# Exploring a minibinder interface with a Rhizobium ArsR-family protein

The target is a probable transcriptional regulator of the ArsR family from Rhizobium, possibly just one domain of the full protein. Its binding site is mostly helical, with aromatic and aliphatic side chains among charged ones, and draws on both ends of the chain.

Target sequence: MIENDFFRALADPTRRAIFEKLAAGSMNASALREGMEISQPAMSQHLAVLRRAKLVREERQGRFVNYEVDPDGLALIAQWLAKYRAYWPERIAALKVLLKDMDQ

The binder is an 81-residue minibinder with three helices.

Starting sequence: MLSIKERINELLDTTIEEIKENPGKAREILSKAIDEAAELYFEAEEEEDDEDAPETKQLAIAAHFALWLFYLEVEKIRRRR

Computed backbone of the complex, before any changes:
């Protein structure tokens, strides 16, 4: 199931941190490692997992490879989640209110 | 004594209330809740004989993603400041 692949990729806090950095802007693997205490081979493996799950993608800019959030992956997660919002309609609404209040 | 499904619901309720009480800690509260939702998924996965385990796992995944997507939106707001 696609949702299981996304979950397994994002259940790791390090991979969520990588995704958060990429959500703020595309960057190469060396820039991603800044501020993270992980080796270059470990970063490469994390990125491979995120790529196979279609959560990030490569973007080539000349001779450099940058990584970015794959918008198709996020759309699939959001679409899948919409099917389950009926289980928690009040809780989902409460989260949205909290978000709106924070954005003021 | 709570079922895993009930614990998922309690996790969401507790997270909402903690953020209401301390909005400045929303990122930390959500980060812990995301990890707790993942733990509930793995607990449900270990229930070999439970016919409800597939549905319970789907609910844990849904809670994990809802909290994580909300975390990303909170992070966007923080970055604007």
């Amino acid at each position: 199931m696609i949702e299981n692949d996304f979950f397994r990729a994002l259940a790791d806090p390090t991979r969520r941190a990588i995704f958060e950095k990429l959500a703020a802007g595309s960057m190469n693997a060396s820039a991603l490692r800044e501020g993270m205490e992980i080796s270059q081979p470990a970063m490469s493996q994390h990125l491979a997992v995120l790529r196979r799950a279609k959560l990030v993608r490569e973007e080539r800019q000349g001779r450099f490879v940058n990584y970015e959030v794959d918008p198709d992956g996020l759309a699939l997660i959001a679409q899948w989640l919409a099917k389950y919002r009926a289980y928690w309609p009040e809780r989902i609404a409460a989260l949205k209110v909290l978000l709106k209040d924070m954005d003021q | 004594m709570l079922s895993i499904k009930e614990r998922i619901n309690e996790l969401l309720d507790t997270t909402i209330e903690e953020i209401k009480e301390n909005p400045g800690k929303a990122r930390e509260i959500l980060s812990k809740a995301i990890d707790e939702a993942a733990e509930l998924y793995f607990e449900a996965e270990e229930e070999e004989d439970d016919e409800d385990a597939p549905e319970t796992k789907q609910l844990a995944i849904a809670a994990h993603f809802a909290l994580w997507l909300f975390y990303l939106e909170v992070e966007k707001i923080r970055r604007r400041r």

Every structure and outcome here comes from computational prediction, with no experimental check. Each step makes one substitution in the binder and compares it with the current lead, the best design so far.

## Step 1: L59I

Binder L59, in helix 3, rests against target Y87 and W88. Changing it to isoleucine is predicted to be tolerated, with no real gain. I59 touches the same rings, so the position of the side chain's branch seems to matter little. The starting design remains the current lead.

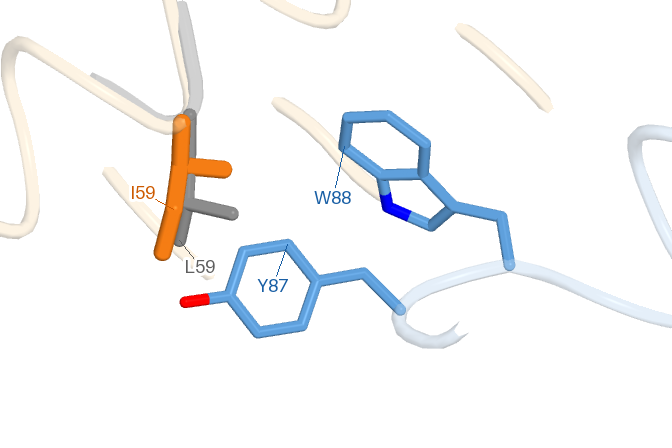
L59I beside target Y87 and W88, with the old side chain gray, the new one orange and target residues blue. Dashes in these pictures mark polar contacts in a single prediction; a bond that most other predictions lack is treated as absent in the text.

## Step 2: H64E

Further along helix 3, H64 lies against target F7 and L10. Glutamate here is predicted to be severely damaging and is dropped. E64 keeps F7 but loses L10. A carboxylate is probably a poor replacement for a flat ring beside these hydrophobic residues.

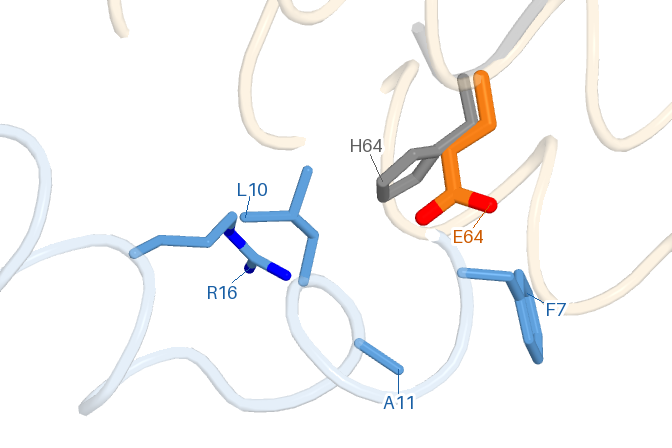
H64E with target F7, L10, A11 and R16.

## Step 3: Y71K

Y71, also in helix 3, leans on target E20 and hydrogen-bonds to it. Lysine is predicted to be advantageous, and this variant becomes the current lead. K71 forms a salt bridge with E20, while binder W68 gains a hydrogen bond to the same glutamate. A positive charge likely complements this acidic spot better than a neutral hydroxyl does.

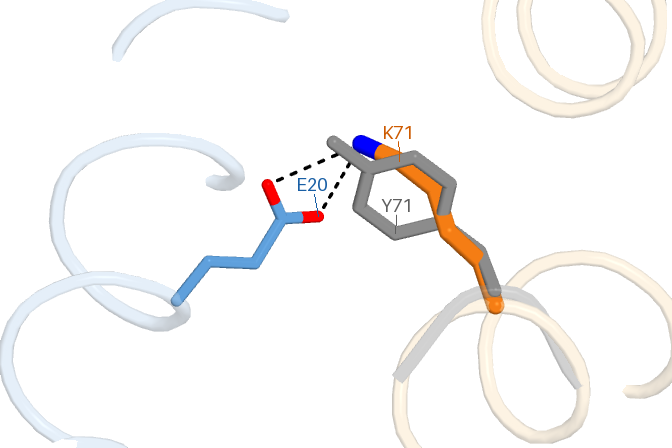
Y71K next to target E20.

## Step 4: R80H

At the end of helix 3, R80 makes a salt bridge with target D103. The prediction is that histidine is tolerated, leaving the current lead in place. H80 has no stable contact with the target, which suggests that the bridge adds little. Ion pairs at an interface's edge often have to compete with water.

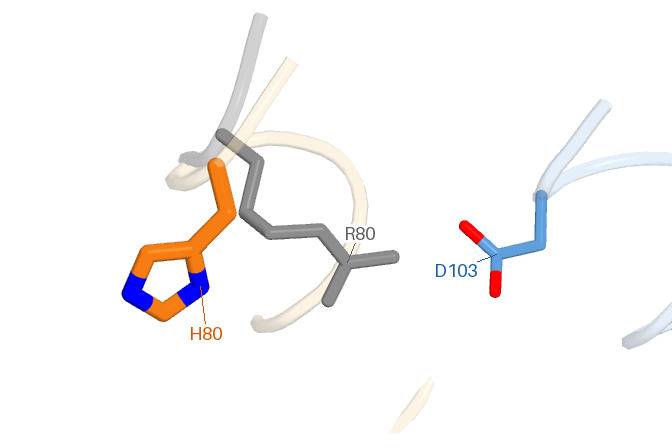
R80H near target D103.

## Step 5: L12V

L12 in helix 1 sits against target W88 and R91. Shortening it to valine is predicted to be tolerated but no better, so leucine stays. V12 still reaches both residues amid small shifts elsewhere. A smaller hydrophobic group apparently covers this spot well enough.

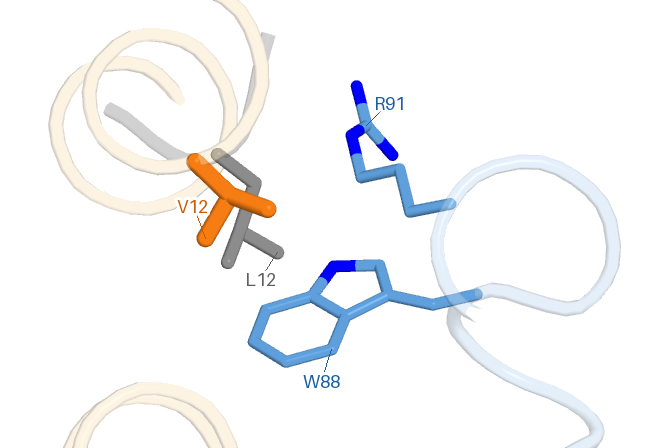
L12V with target W88 and R91.

## Step 6: E75W

E75 in helix 3 touches target E20, bringing like charges close together. Tryptophan comes out as tolerated in the prediction, with no net change, and is not kept. W75 lies against target A23 and A24 instead. Removing a repulsion and adding packing might be expected to help, and the contacts do not explain why they don't.

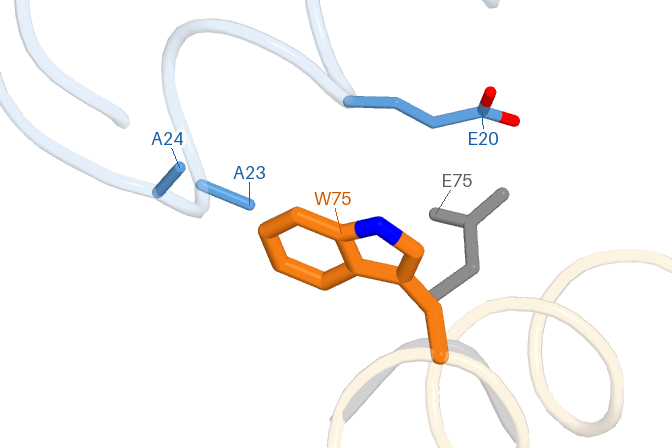
E75W among target E20, A23 and A24.

## Step 7: L59Y

This step places tyrosine at L59, the binder's contact with target Y87 and W88. It is predicted to be tolerated, and the current lead is unchanged. Y59 retains both partners and adds a hydrogen bond to W88. Since leucine, isoleucine and tyrosine fare alike, covering the target's rings may matter more than exact shape.

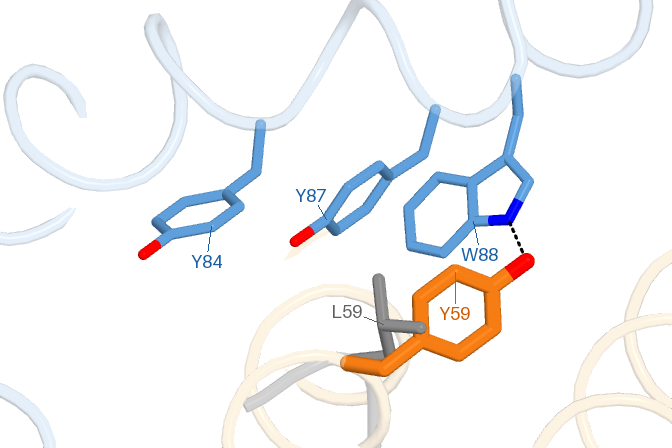
L59Y alongside target Y84, Y87 and W88.

## Step 8: F70S

F70 in helix 3 nestles against target L95 and L99. A switch to serine is predicted to be damaging, so phenylalanine is retained. S70 only grazes those leucines, and binder A66 loses touch with target L81. The broad ring probably fills this hydrophobic space in a way that serine cannot.

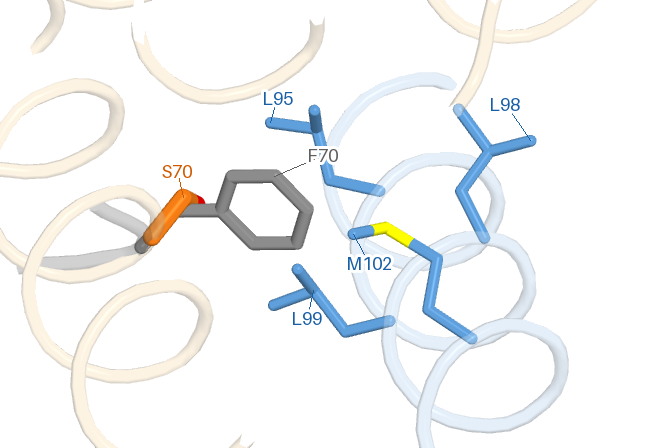
F70S with target L95, L98, L99 and M102.

## Step 9: L72N

In the current lead, helix 3 residue L72 contacts target F19. Heavy damage is predicted when it becomes asparagine, and the variant is discarded. N72 leaves F19 and merely brushes target E20. Binder H64 and W68 also lose their contacts with target L10 and L74, respectively. A polar amide here seems to unsettle the surrounding hydrophobic cluster.

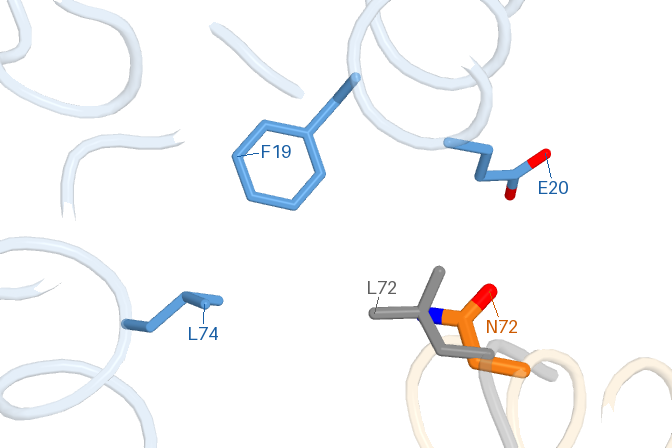
L72N near target F19, E20 and L74.

## Step 10: F70I

Isoleucine now replaces F70, the ring against target L95 and L99. This substitution is predicted to be strongly damaging, and F70 stays. I70 touches target I92, L95 and K96 but lets go of L99, while binder I77 loses target L99 and M102.

Hydrophobicity alone is evidently not enough, and both replacements point to a need for phenylalanine's reach and shape. Isoleucine may fare worse than serine because its branch crowds the helix backbone and shifts the fit.

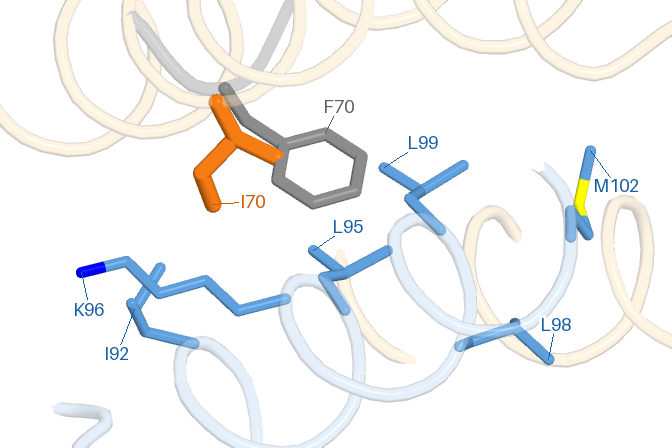
F70I amid target I92, L95, K96, L98, L99 and M102.

## Step 11: H64E

H64, which lies on target F7 and L10, is changed to glutamate again, this time in the design carrying Y71K. Once more the substitution is predicted to be severely damaging and is set aside. E64 now forms a salt bridge with target R16, but the packing at this position is gone, and binder A38 and F42 lose target F7. The ion pair apparently cannot make up for the disrupted hydrophobic patch.

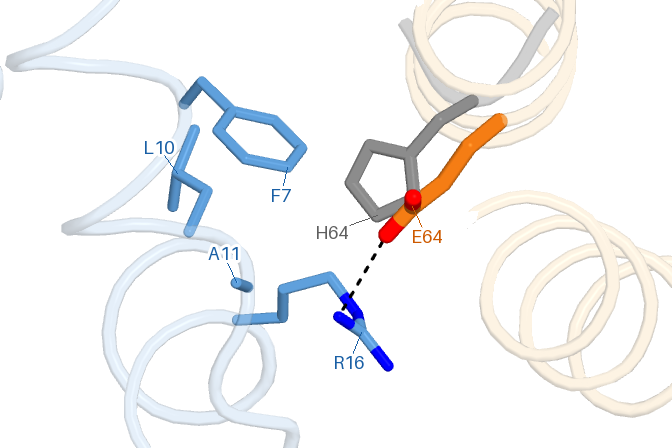
H64E in the Y71K design, with target F7, L10, A11 and R16.

## Step 12: L69P

L69, midway along helix 3, touches target I77. Proline is predicted to be damaging here and goes no further. P69 contacts target L81 instead, and binder F42 and A62 lose target F7 and W80, respectively. Proline lacks the backbone NH needed for a helical hydrogen bond, so it probably distorts the binder's main contact helix.

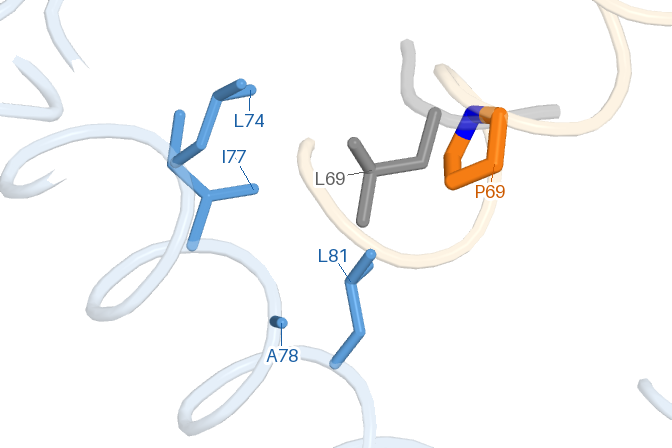
L69P with target L74, I77, A78 and L81.

## Step 13: R79L

Late in helix 3, R79 rests on target A24. With leucine in its place, the change is predicted to be tolerated, and the current lead stands. L79 makes no lasting target contact, so the touch on A24 looks dispensable.

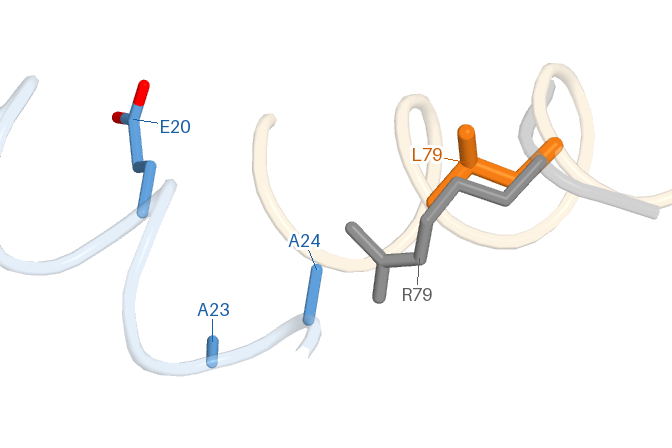
R79L near target E20, A23 and A24.

## Step 14: R81T

R81, the binder's last residue, lies just beyond helix 3 and hydrogen-bonds to the backbone of target M102. Threonine is predicted to be tolerated without benefit and is not adopted. T81 has no persistent partner on the target. A bond made from a chain end, which is often mobile, likely contributes little.

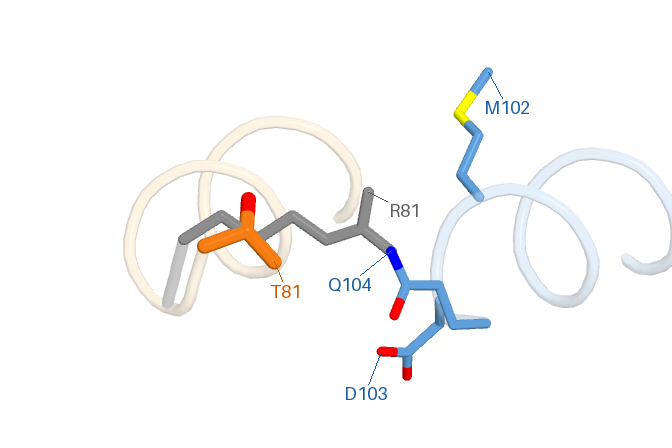
R81T beside target M102, D103 and Q104.

## Step 15: I8A

I8 in helix 1 makes only glancing contact with target W88 in the current lead. Trimming it to alanine is predicted to be highly damaging, so isoleucine remains. A8 has no regular target contact, and neighboring binder N9 loses both its hydrogen bond to target W88 and its contact with target R91. The direct loss seems too small to explain this, so I8 may help hold helix 1 in position.

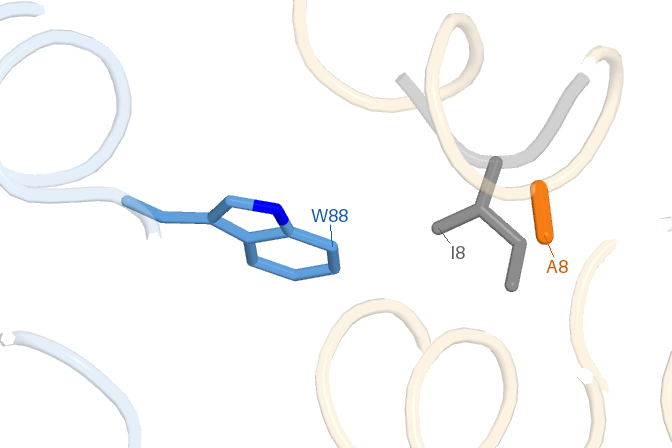
I8A next to target W88.

## Step 16: I34T

I34 in helix 2 lies against target R16. The threonine substitution is predicted to be advantageous and joins Y71K in the current lead. T34 touches the same arginine, so the contacts offer no clear explanation. A smaller, more polar side chain may simply be a better neighbor for a charged group.

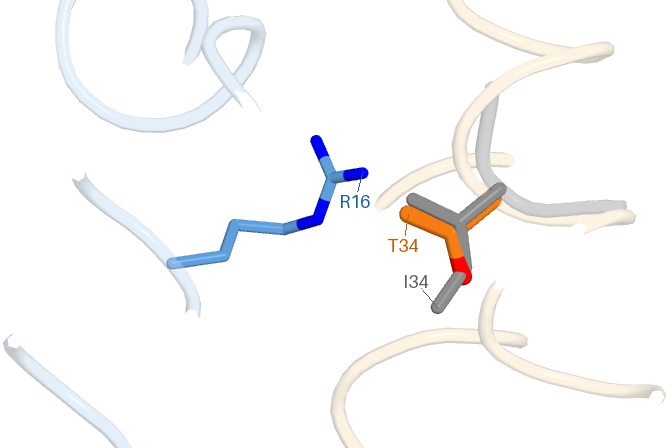
I34T against target R16.

## Step 17: A66I

A66 in helix 3 presents its methyl group to target L81. Enlarging it to isoleucine is predicted to be advantageous, and the substitution is carried forward. I66 keeps L81 and also reaches target W88 and I92. Binder F65 picks up target L10 and L81, although binder A63 loses W88. The larger side chain probably fills hydrophobic space that alanine left empty.

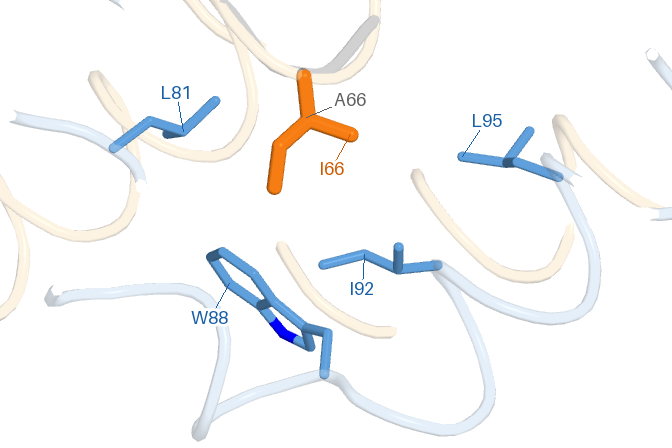
A66I with target L81, W88, I92 and L95.

## Step 18: A62S

One helical turn earlier, A62 is tucked against target W80, Y84 and W88. Adding a hydroxyl to make serine is predicted to be damaging, so alanine stays. S62 keeps the tryptophans but loses Y84, and binder I66 loses target L81. Burying a hydroxyl among these rings likely costs hydration without providing a compensating hydrogen bond.

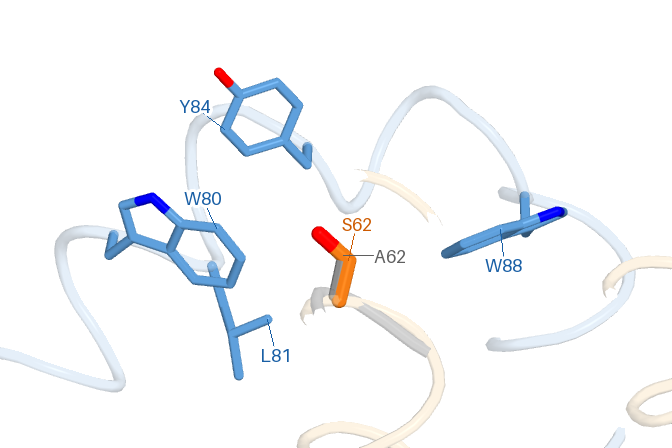
A62S among target W80, L81, Y84 and W88.

## The final design: I34T/A66I/Y71K

The best design overall combines I34T/A66I/Y71K. It is predicted to be far better than the starting design, and its interface is modelled with confidence.

Final sequence: MLSIKERINELLDTTIEEIKENPGKAREILSKATDEAAELYFEAEEEEDDEDAPETKQLAIAAHFILWLFKLEVEKIRRRR

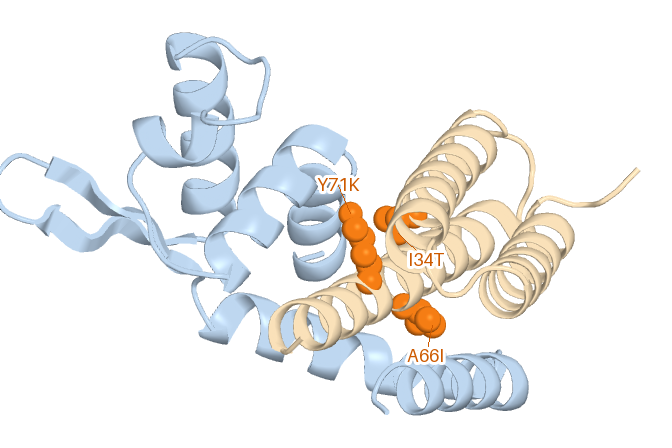
The final complex, with the target pale blue, the binder pale orange and side chains that differ from the start as orange spheres.

## What this target wants from a binder

The predictions favor an intact, largely hydrophobic helix 3 as the center of the interface. That means a small nonpolar alanine at binder position 62 among the target's aromatic rings, and a larger isoleucine at 66 reaching target L81, W88 and I92. Histidine is preferred to glutamate at 64, phenylalanine suits the target leucines facing 70, and leucine is the better choice tested at 69 and 72. Binder F65 and W68 also make broad contacts, though neither was varied.

Around this core, the predictions favor lysine at 71 to pair with target E20, threonine at 34 beside target R16, and a bulky isoleucine at 8, perhaps to support helix 1. Positions 12 and 59 accept the alternatives tried, and the substitutions at 75, 79, 80 and 81 make little difference.

The changes to avoid, by these predictions, are polar or charged groups in the hydrophobic core, proline in the middle of helix 3, and smaller side chains at 8 or 70. A new salt bridge looks worthwhile only when the packing around it is preserved.